Scientist: How can a small protein cover exposed hydrophobic side chains while also satisfying the polar groups among them? This site on pyridoxamine 5'-phosphate oxidase from Cytophagales poses that problem for a 64-residue minibinder.

The target sequence is MEGVIPAVVATSSSDGVPNITFISRLYKIDEAHVGLSYQFMNKTWRNLTENTACTAFITFADTMAMWKLKLQFVQEVKEGPVFEEMEMQLMALATPHHIDFSLHAALICRIVAVEPVFAGANI

The starting binder is MSERVERILEAVDRIFPSPRLRRVMRRQVLAAVAHFGPASEDVIEFDNEDNPEQAAFLAALYRN

Folding the sequences together gives this model.
């Protein structure tokens, strides 16, 4: 499975308690926005209702390069082109495994900063 | 490394059986922990700690 790696999303409560979750898909909407797949969020959703700042860690399967995206949660959507595209991509992953799947929501986030994450030099 | 971070990494190993995907997911977790800083390692929470449905879904979805 070369093109799809789950992302790690970091959030904090309004009191600053950190939380990590895994998401199955991060979708680039345009140069300033991404969508996060919301299917199994618990503490992450609670945190985002109190504190809209979140950070995603993504890895590109072809290069194995990791990037950190600093995000601001803007809006939950349960319909429309972003939601439908994300649901379609996830259904394509799930169908070969015979998984019944429906996406709960897409979380629209503004990109505040993009930073490479380095494991250090390979020396 | 704190017991909380170790439990998250153990969950990665349980969810993602592919050695390549396991390594990538562990690396992403450690980057997120570093993002919060070392003081946070003792208090960091993890969404799927009490959510076996998420773990089963991801394990099934990325099982190859």
């Amino acid at each position: 499975m070369e093109g799809v790696i789950p992302a790690v999303v970091a959030t904090s409560s309004s009191d600053g308690v950190p939380n990590i979750t895994f998401i199955s898909r991060l979708y680039k909407i345009d140069e300033a926005h991404v969508g996060l797949s919301y299917q199994f969020m618990n503490k992450t959703w609670r945190n985002l209702t109190e504190n809209t700042a979140c950070t995603a860690f993504i890895t590109f399967a072809d290069t194995m390069a990791m990037w950190k995206l600093k995000l601001q949660f803007v809006q939950e959507v349960k319909e429309g082109p972003v939601f439908e595209e994300m649901e379609m991509q996830l259904m394509a992953l799930a169908t070969p495994h015979h998984i019944d799947f429906s996406l709960h929501a897409a979380l629209i986030c503004r990109i505040v900063a993009v930073e490479p994450v380095f494991a250090g030099a390979n020396i | 490394m704190s017991e909380r971070v170790e439990r998250i990494l153990e969950a990665v190993d349980r969810i993602f059986p592919s050695p390549r995907l396991r390594r990538v997911m562990r690396r992403q977790v450690l980057a997120a922990v570093a993002h919060f800083g070392p003081a946070s390692e003792d208090v960091i929470e993890f969404d799927n700690e009490d959510n076996p449905e998420q773990a089963a879904f991801l394990a099934a979805l990325y099982r190859n």

Colleague: The structures and binding effects are all computed from models of the complex, and none is measured. Edited residues belong to the binder, and the residues they touch belong to the target.

Scientist: The first trial pairs Glu45Gln with Leu58Lys. Loop residue Glu45 forms a salt bridge with target Arg46, and Leu58, in helix 3, rests on Phe22 and Ser24. What happens?

Colleague: The rank hardly moves, so the starting design remains the current lead. Gln45 loses the salt bridge but keeps its backbone hydrogen bonds to target Pro18 and Ile20. Lys58 trades packing for a hydrogen bond to Ser24.

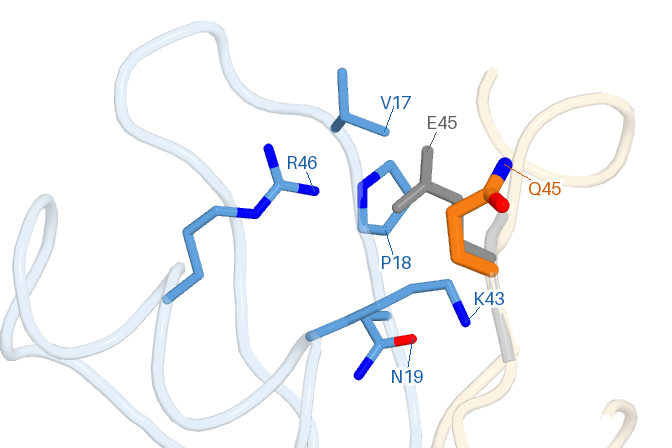
Glu45Gln is shown with the old side chain gray, the new one orange, and target residues, including Lys43 and Arg46, blue. The close-ups each come from a single predicted structure, whose polar contacts are dashed; some don't hold up in repeat predictions, and the text doesn't count them.

Scientist: What about Val43Phe, where the loop's valine lies against target Pro18?

Colleague: Predicted binding is similar, and the edit is dropped. The ring meets the same proline, so its extra bulk seems to add little.

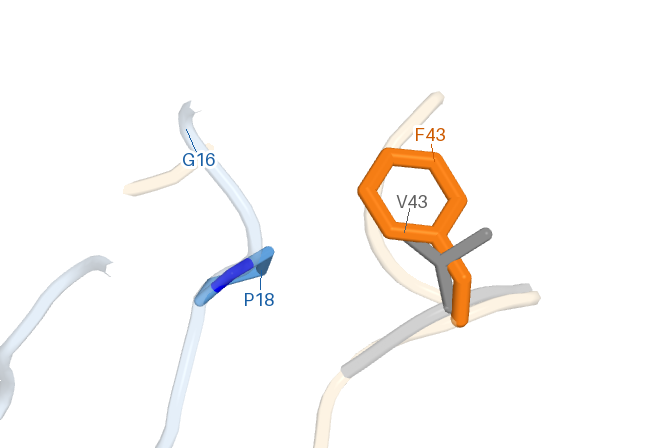
Val43Phe appears with target Gly16 and Pro18.

Scientist: In helix 3, Gln54 hydrogen-bonds to target Thr21 and the Phe22 backbone, while Tyr62 touches Val4 and Pro6 and bonds to the Ser24 backbone. How do Gln54Glu and Tyr62Phe fare?

Colleague: Together they are predicted to stabilize the complex, and both enter the current lead. Those hydrogen bonds go, but Glu54 stays against target Phe40, and Phe62 covers Val4, Pro6 and Ser24. That largely nonpolar patch may suit a ring without a hydroxyl, though neither edit is tested alone.

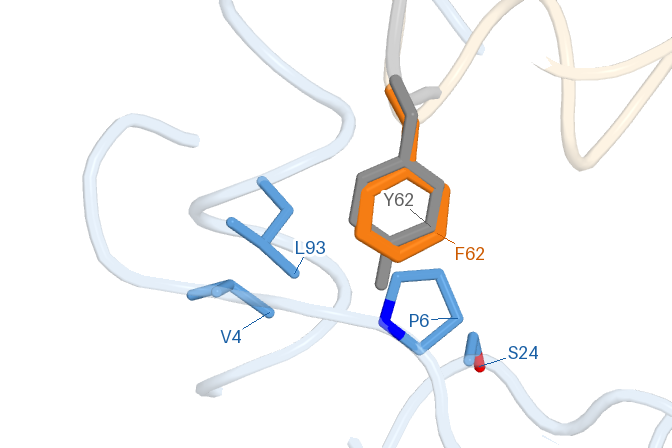
Tyr62Phe is drawn with target Val4, Pro6, Ser24 and Leu93.

Scientist: And Arg20His with Glu45Lys? Arg20, in helix 2, bonds to the backbone of target Ala61, and Glu45 lies along Val17, Asn19 and Lys43.

Colleague: The design ranks about level and is set aside. His20 touches target Met64 instead, and Lys45 preserves the packing and backbone pairing, suggesting that charge matters little there.

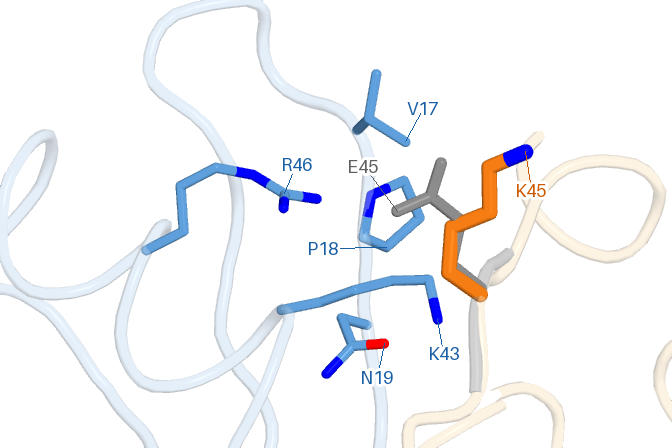
Glu45Lys is shown with target Val17, Asn19, Lys43 and Arg46.

Scientist: Glu45Trp changes that position again, alongside Ala60Asp in helix 3, where alanine touches target Ile99. What follows?

Colleague: No real change in affinity is expected, and neither is kept. Asp60 still meets Ile99. Trp45 retains the main-chain pairing with the target strand, which probably explains why such different side chains pass here.

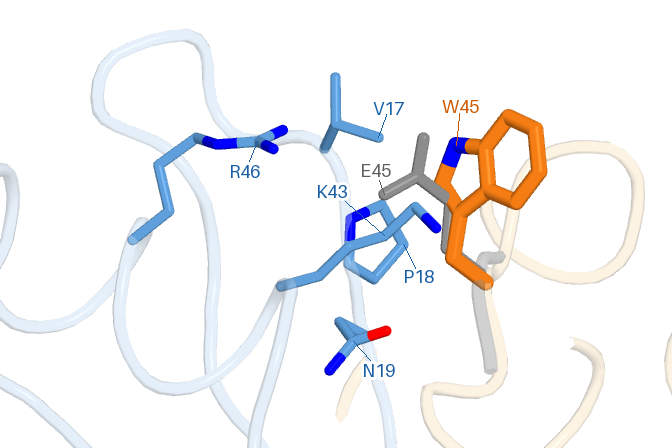
Glu45Trp appears with target Pro18, Asn19 and Lys43.

Scientist: What of Ala34Arg with Asn48Gln? Ala34, in helix 2, has no lasting target contact, and loop residue Asn48 bonds to the backbone of target Phe40.

Colleague: This version is predicted to bind more tightly and becomes the current lead. Arg34 only grazes target Ile123, while Gln48 lies against Phe22 and hydrogen-bonds to its backbone and to Thr21. The longer amide may reach the strand better, but the credit belongs to the pair.

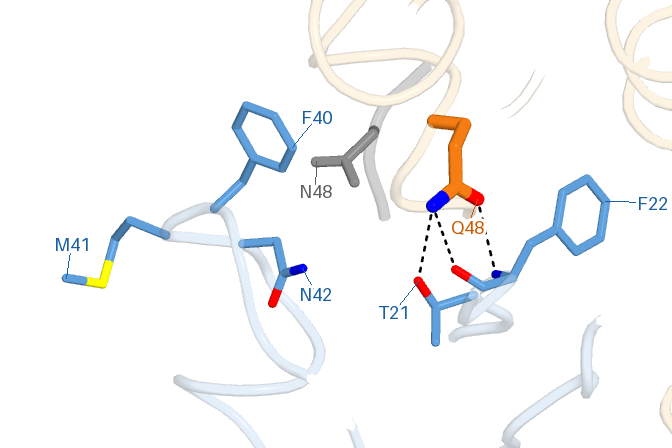
Asn48Gln is drawn with target Thr21, Phe22 and Phe40.

Scientist: In helix 2, Ala31 sits against target Phe57 and Met66, and Ala32 against target Ile20 and Phe57. What do Ala31Gly and Ala32Glu do?

Colleague: They are predicted to destabilize the complex severely, so both alanines stay. The binder shifts, Gly31 loses steady contact, and binder Leu21 and Val24 leave target Ile5. Glu32 does form a salt bridge with target Lys68, but crowding a charge into a hydrophobic patch probably costs more. Glycine may also loosen the helix.

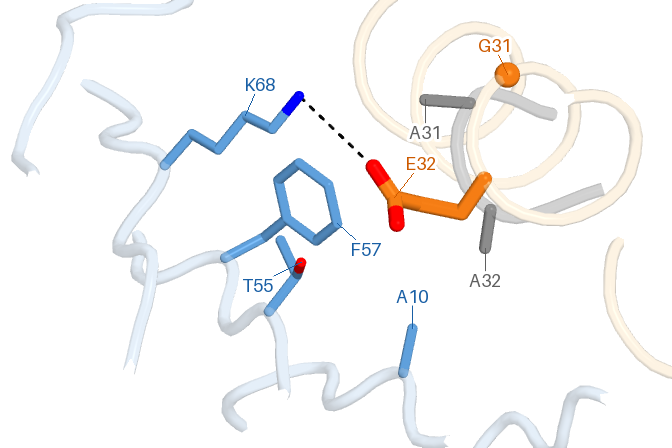
Ala32Glu and Ala31Gly are shown with target Ala10, Thr55, Phe57 and Lys68, the old binder overlaid on the new pose.

Scientist: How about Arg27Tyr with Glu53Lys? Arg27, in helix 2, touches target Met66 and bonds to the Met64 backbone, while Glu53, in helix 3, leans on Phe40.

Colleague: The ranking is essentially unchanged, and the current lead stands. Tyr27 keeps only the Met66 contact and Lys53 scarcely reaches Phe40, so the lost interactions look dispensable.

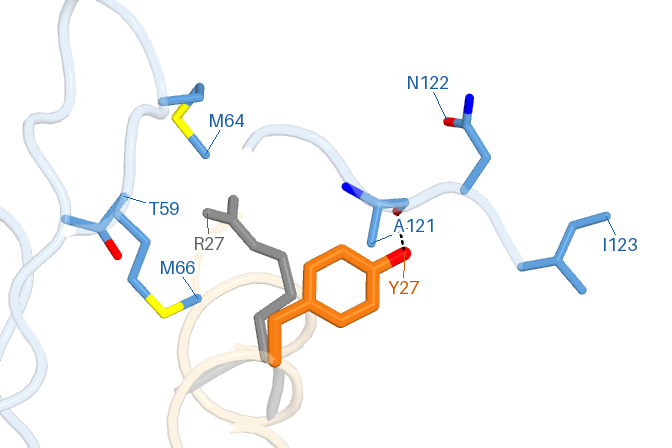
Arg27Tyr appears with target Thr59, Met64 and Met66.

Scientist: Loop residue Phe46 covers target Ile20 and Phe22, and its backbone bonds to Asn19. What does Phe46Leu give?

Colleague: It is expected to be a stronger binder and is carried forward. Leu46 covers the same side chains without that hydrogen bond. The contacts don't explain the gain, though the loop may settle more easily without the bulky ring.

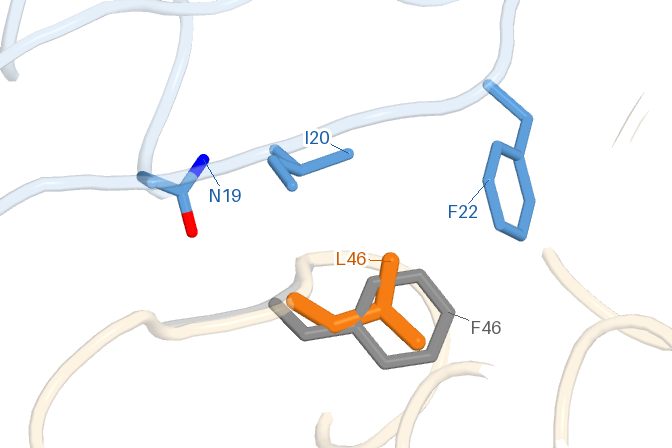
Phe46Leu is drawn with target Asn19, Ile20 and Phe22.

Scientist: And Val43Arg with Gln48Glu, where valine touches target Pro18 and glutamine bonds to Thr21 and Phe22?

Colleague: They rank alongside the current lead and are not adopted. Arg43 adds a hydrogen bond to the backbone of target Gly16, and Glu48 keeps glutamine's partners. An added bond may bring little when it must compete with water.

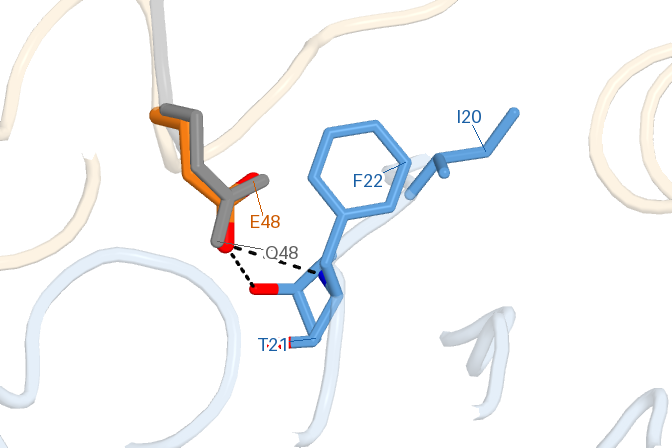
Gln48Glu is shown with target Ile20, Thr21 and Phe22.

Scientist: Leu46 lies on target Ile20 and Phe22, and Leu61, in helix 3, on Leu93, Ala94 and Ile99. What happens with Leu46Val and Leu61Val?

Colleague: Modelled binding holds steady, and the leucines remain. Val46 packs only against target Phe22, and Val61 only against Leu93. Binder Phe36 picks up target Ile20, perhaps offsetting some of the loss.

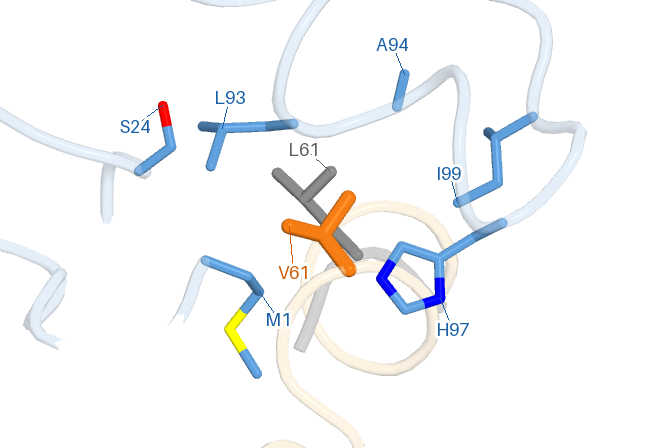
Leu61Val appears with target Leu93, Ala94, His97 and Ile99.

Scientist: What about Ala32Ile alone? In the current lead, that alanine touches target Phe57.

Colleague: The design is predicted to bind more weakly and is discarded. Ile32 also reaches target Val8, Val9, Ala10 and Ile20, but binder Gln28 loses its packing against target Phe57 and Ile58. As with glutamate, a larger side chain probably keeps the helix from seating closely.

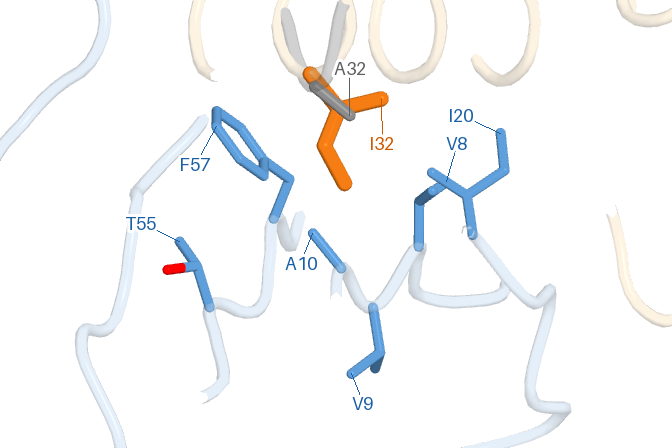
Ala32Ile is drawn with target Val8, Ala10, Ile20 and Phe57.

Scientist: Leu46Asn puts an amide where leucine meets target Ile20 and Phe22. How does it compare?

Colleague: It ranks much the same, so leucine stays. Asn46 exchanges the packing for hydrogen bonds to target Asn19 and the Ile20 backbone. Since valine is also tolerated, leucine's advantage over phenylalanine may come from shedding the ring more than from hydrophobic contact.

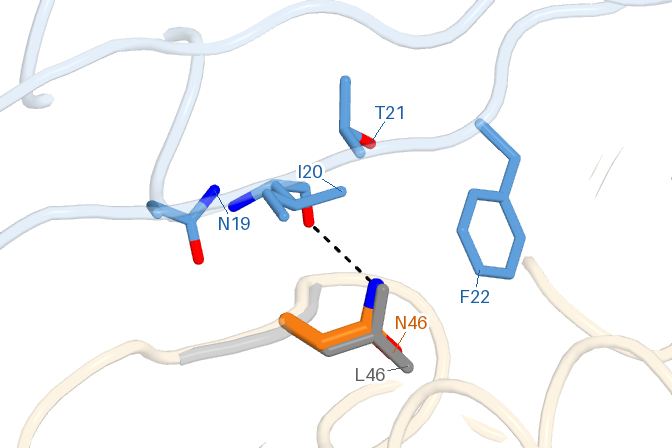
Leu46Asn is shown with target Asn19, Ile20, Thr21 and Phe22.

Scientist: His35, in helix 2, touches target Thr55 and Phe57. Loop residue Asp47 hydrogen-bonds to target Asn19, Thr21, Asn42, Thr44 and the Lys43 backbone. What of His35Asn with Asp47Tyr?

Colleague: A far weaker binder is expected, and neither edit is kept. Asn35 bonds to target Lys68. Tyr47 keeps its backbone pairing with Ile20 but abandons the polar network for the backbones of Phe40 and Met41. A large phenol probably cannot replace a compact carboxylate among those donors, although the trial doesn't separate the edits.

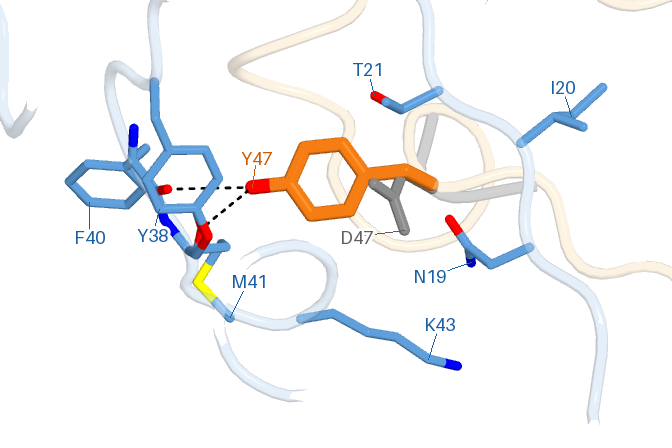
Asp47Tyr appears with target Asn19, Thr21, Phe40, Met41 and Lys43.

Scientist: And Phe36Asp with Phe62Leu? Phe36, in helix 2, covers target Ala10, Pro18 and Asn19, and Phe62 covers Val4, Pro6 and Ser24.

Colleague: That pair ranks lower, so both rings stay. Asp36 merely brushes target Ala10 and Pro18, and Leu62 loses Ser24. Reduced nonpolar coverage is a plausible cause, and either edit could be responsible.

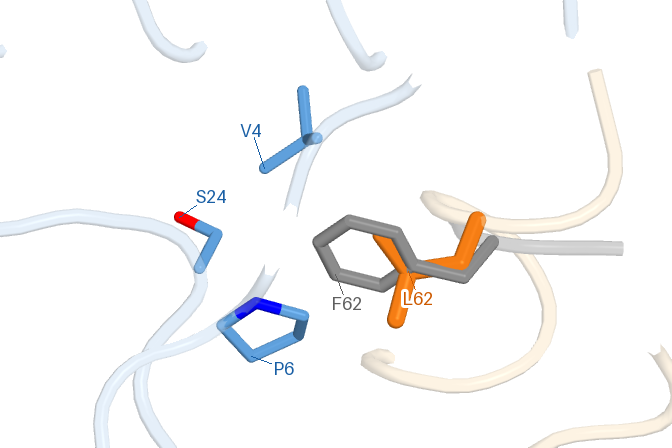
Phe62Leu is drawn with target Val4, Pro6 and Ser24.

Scientist: Ala60 touches target Ile99 and bonds through its backbone to His97. What does Ala60Arg do?

Colleague: Predicted stability is about equal, and alanine is retained. Arg60 makes the same contacts. Aspartate is tolerated too, so this position seems indifferent to charge.

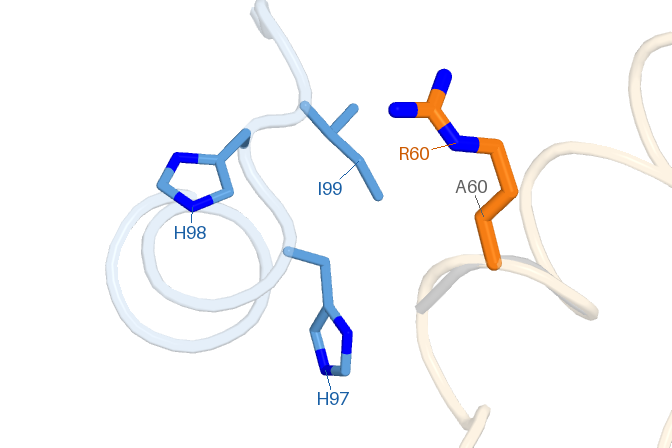
Ala60Arg is shown with target His97, His98 and Ile99.

Scientist: Which design comes out best overall?

Colleague: The one carrying Ala34Arg, Phe46Leu, Asn48Gln, Gln54Glu and Tyr62Phe. It ranks far higher than the start, and its interface is predicted with confidence.

Its sequence is MSERVERILEAVDRIFPSPRLRRVMRRQVLAAVRHFGPASEDVIELDQEDNPEEAAFLAALFRN

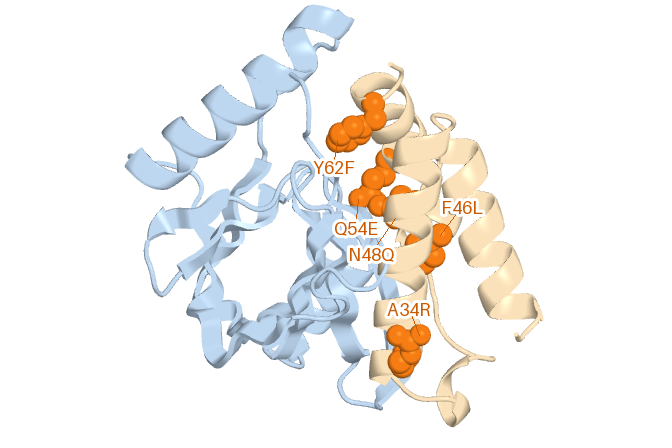
The final complex has the target in pale blue and the binder in pale orange, with side chains that differ from the start as orange spheres.

Scientist: So what does this target want from a binder?

Colleague: The predictions favor hydrophobic coverage around a polar anchor. Binder Val12, Ile15, Phe16, Met25, Val29 and Leu58 surround target Phe22. Binder Phe36 and Phe62 cover the patches at target Pro18 and Pro6, while binder Phe57 and Leu61 meet target Ile99. Helix 2 seems to fit best with alanines at 31 and 32, and with Gln28 hydrogen-bonding to target Pro6 and Thr59.

In the binder's loop, the models favor backbone pairing with target Pro18 and Ile20, aspartate at 47 among the hydrogen-bond donors, glutamine or glutamate at 48, and something smaller than phenylalanine at 46. Positions 43, 45 and 60 accept varied side chains. The predictions argue against bulk at 32 and, with the caution that paired edits require, against glycine at 31, a large ring at 47, or giving up the rings at 36 and 62 together.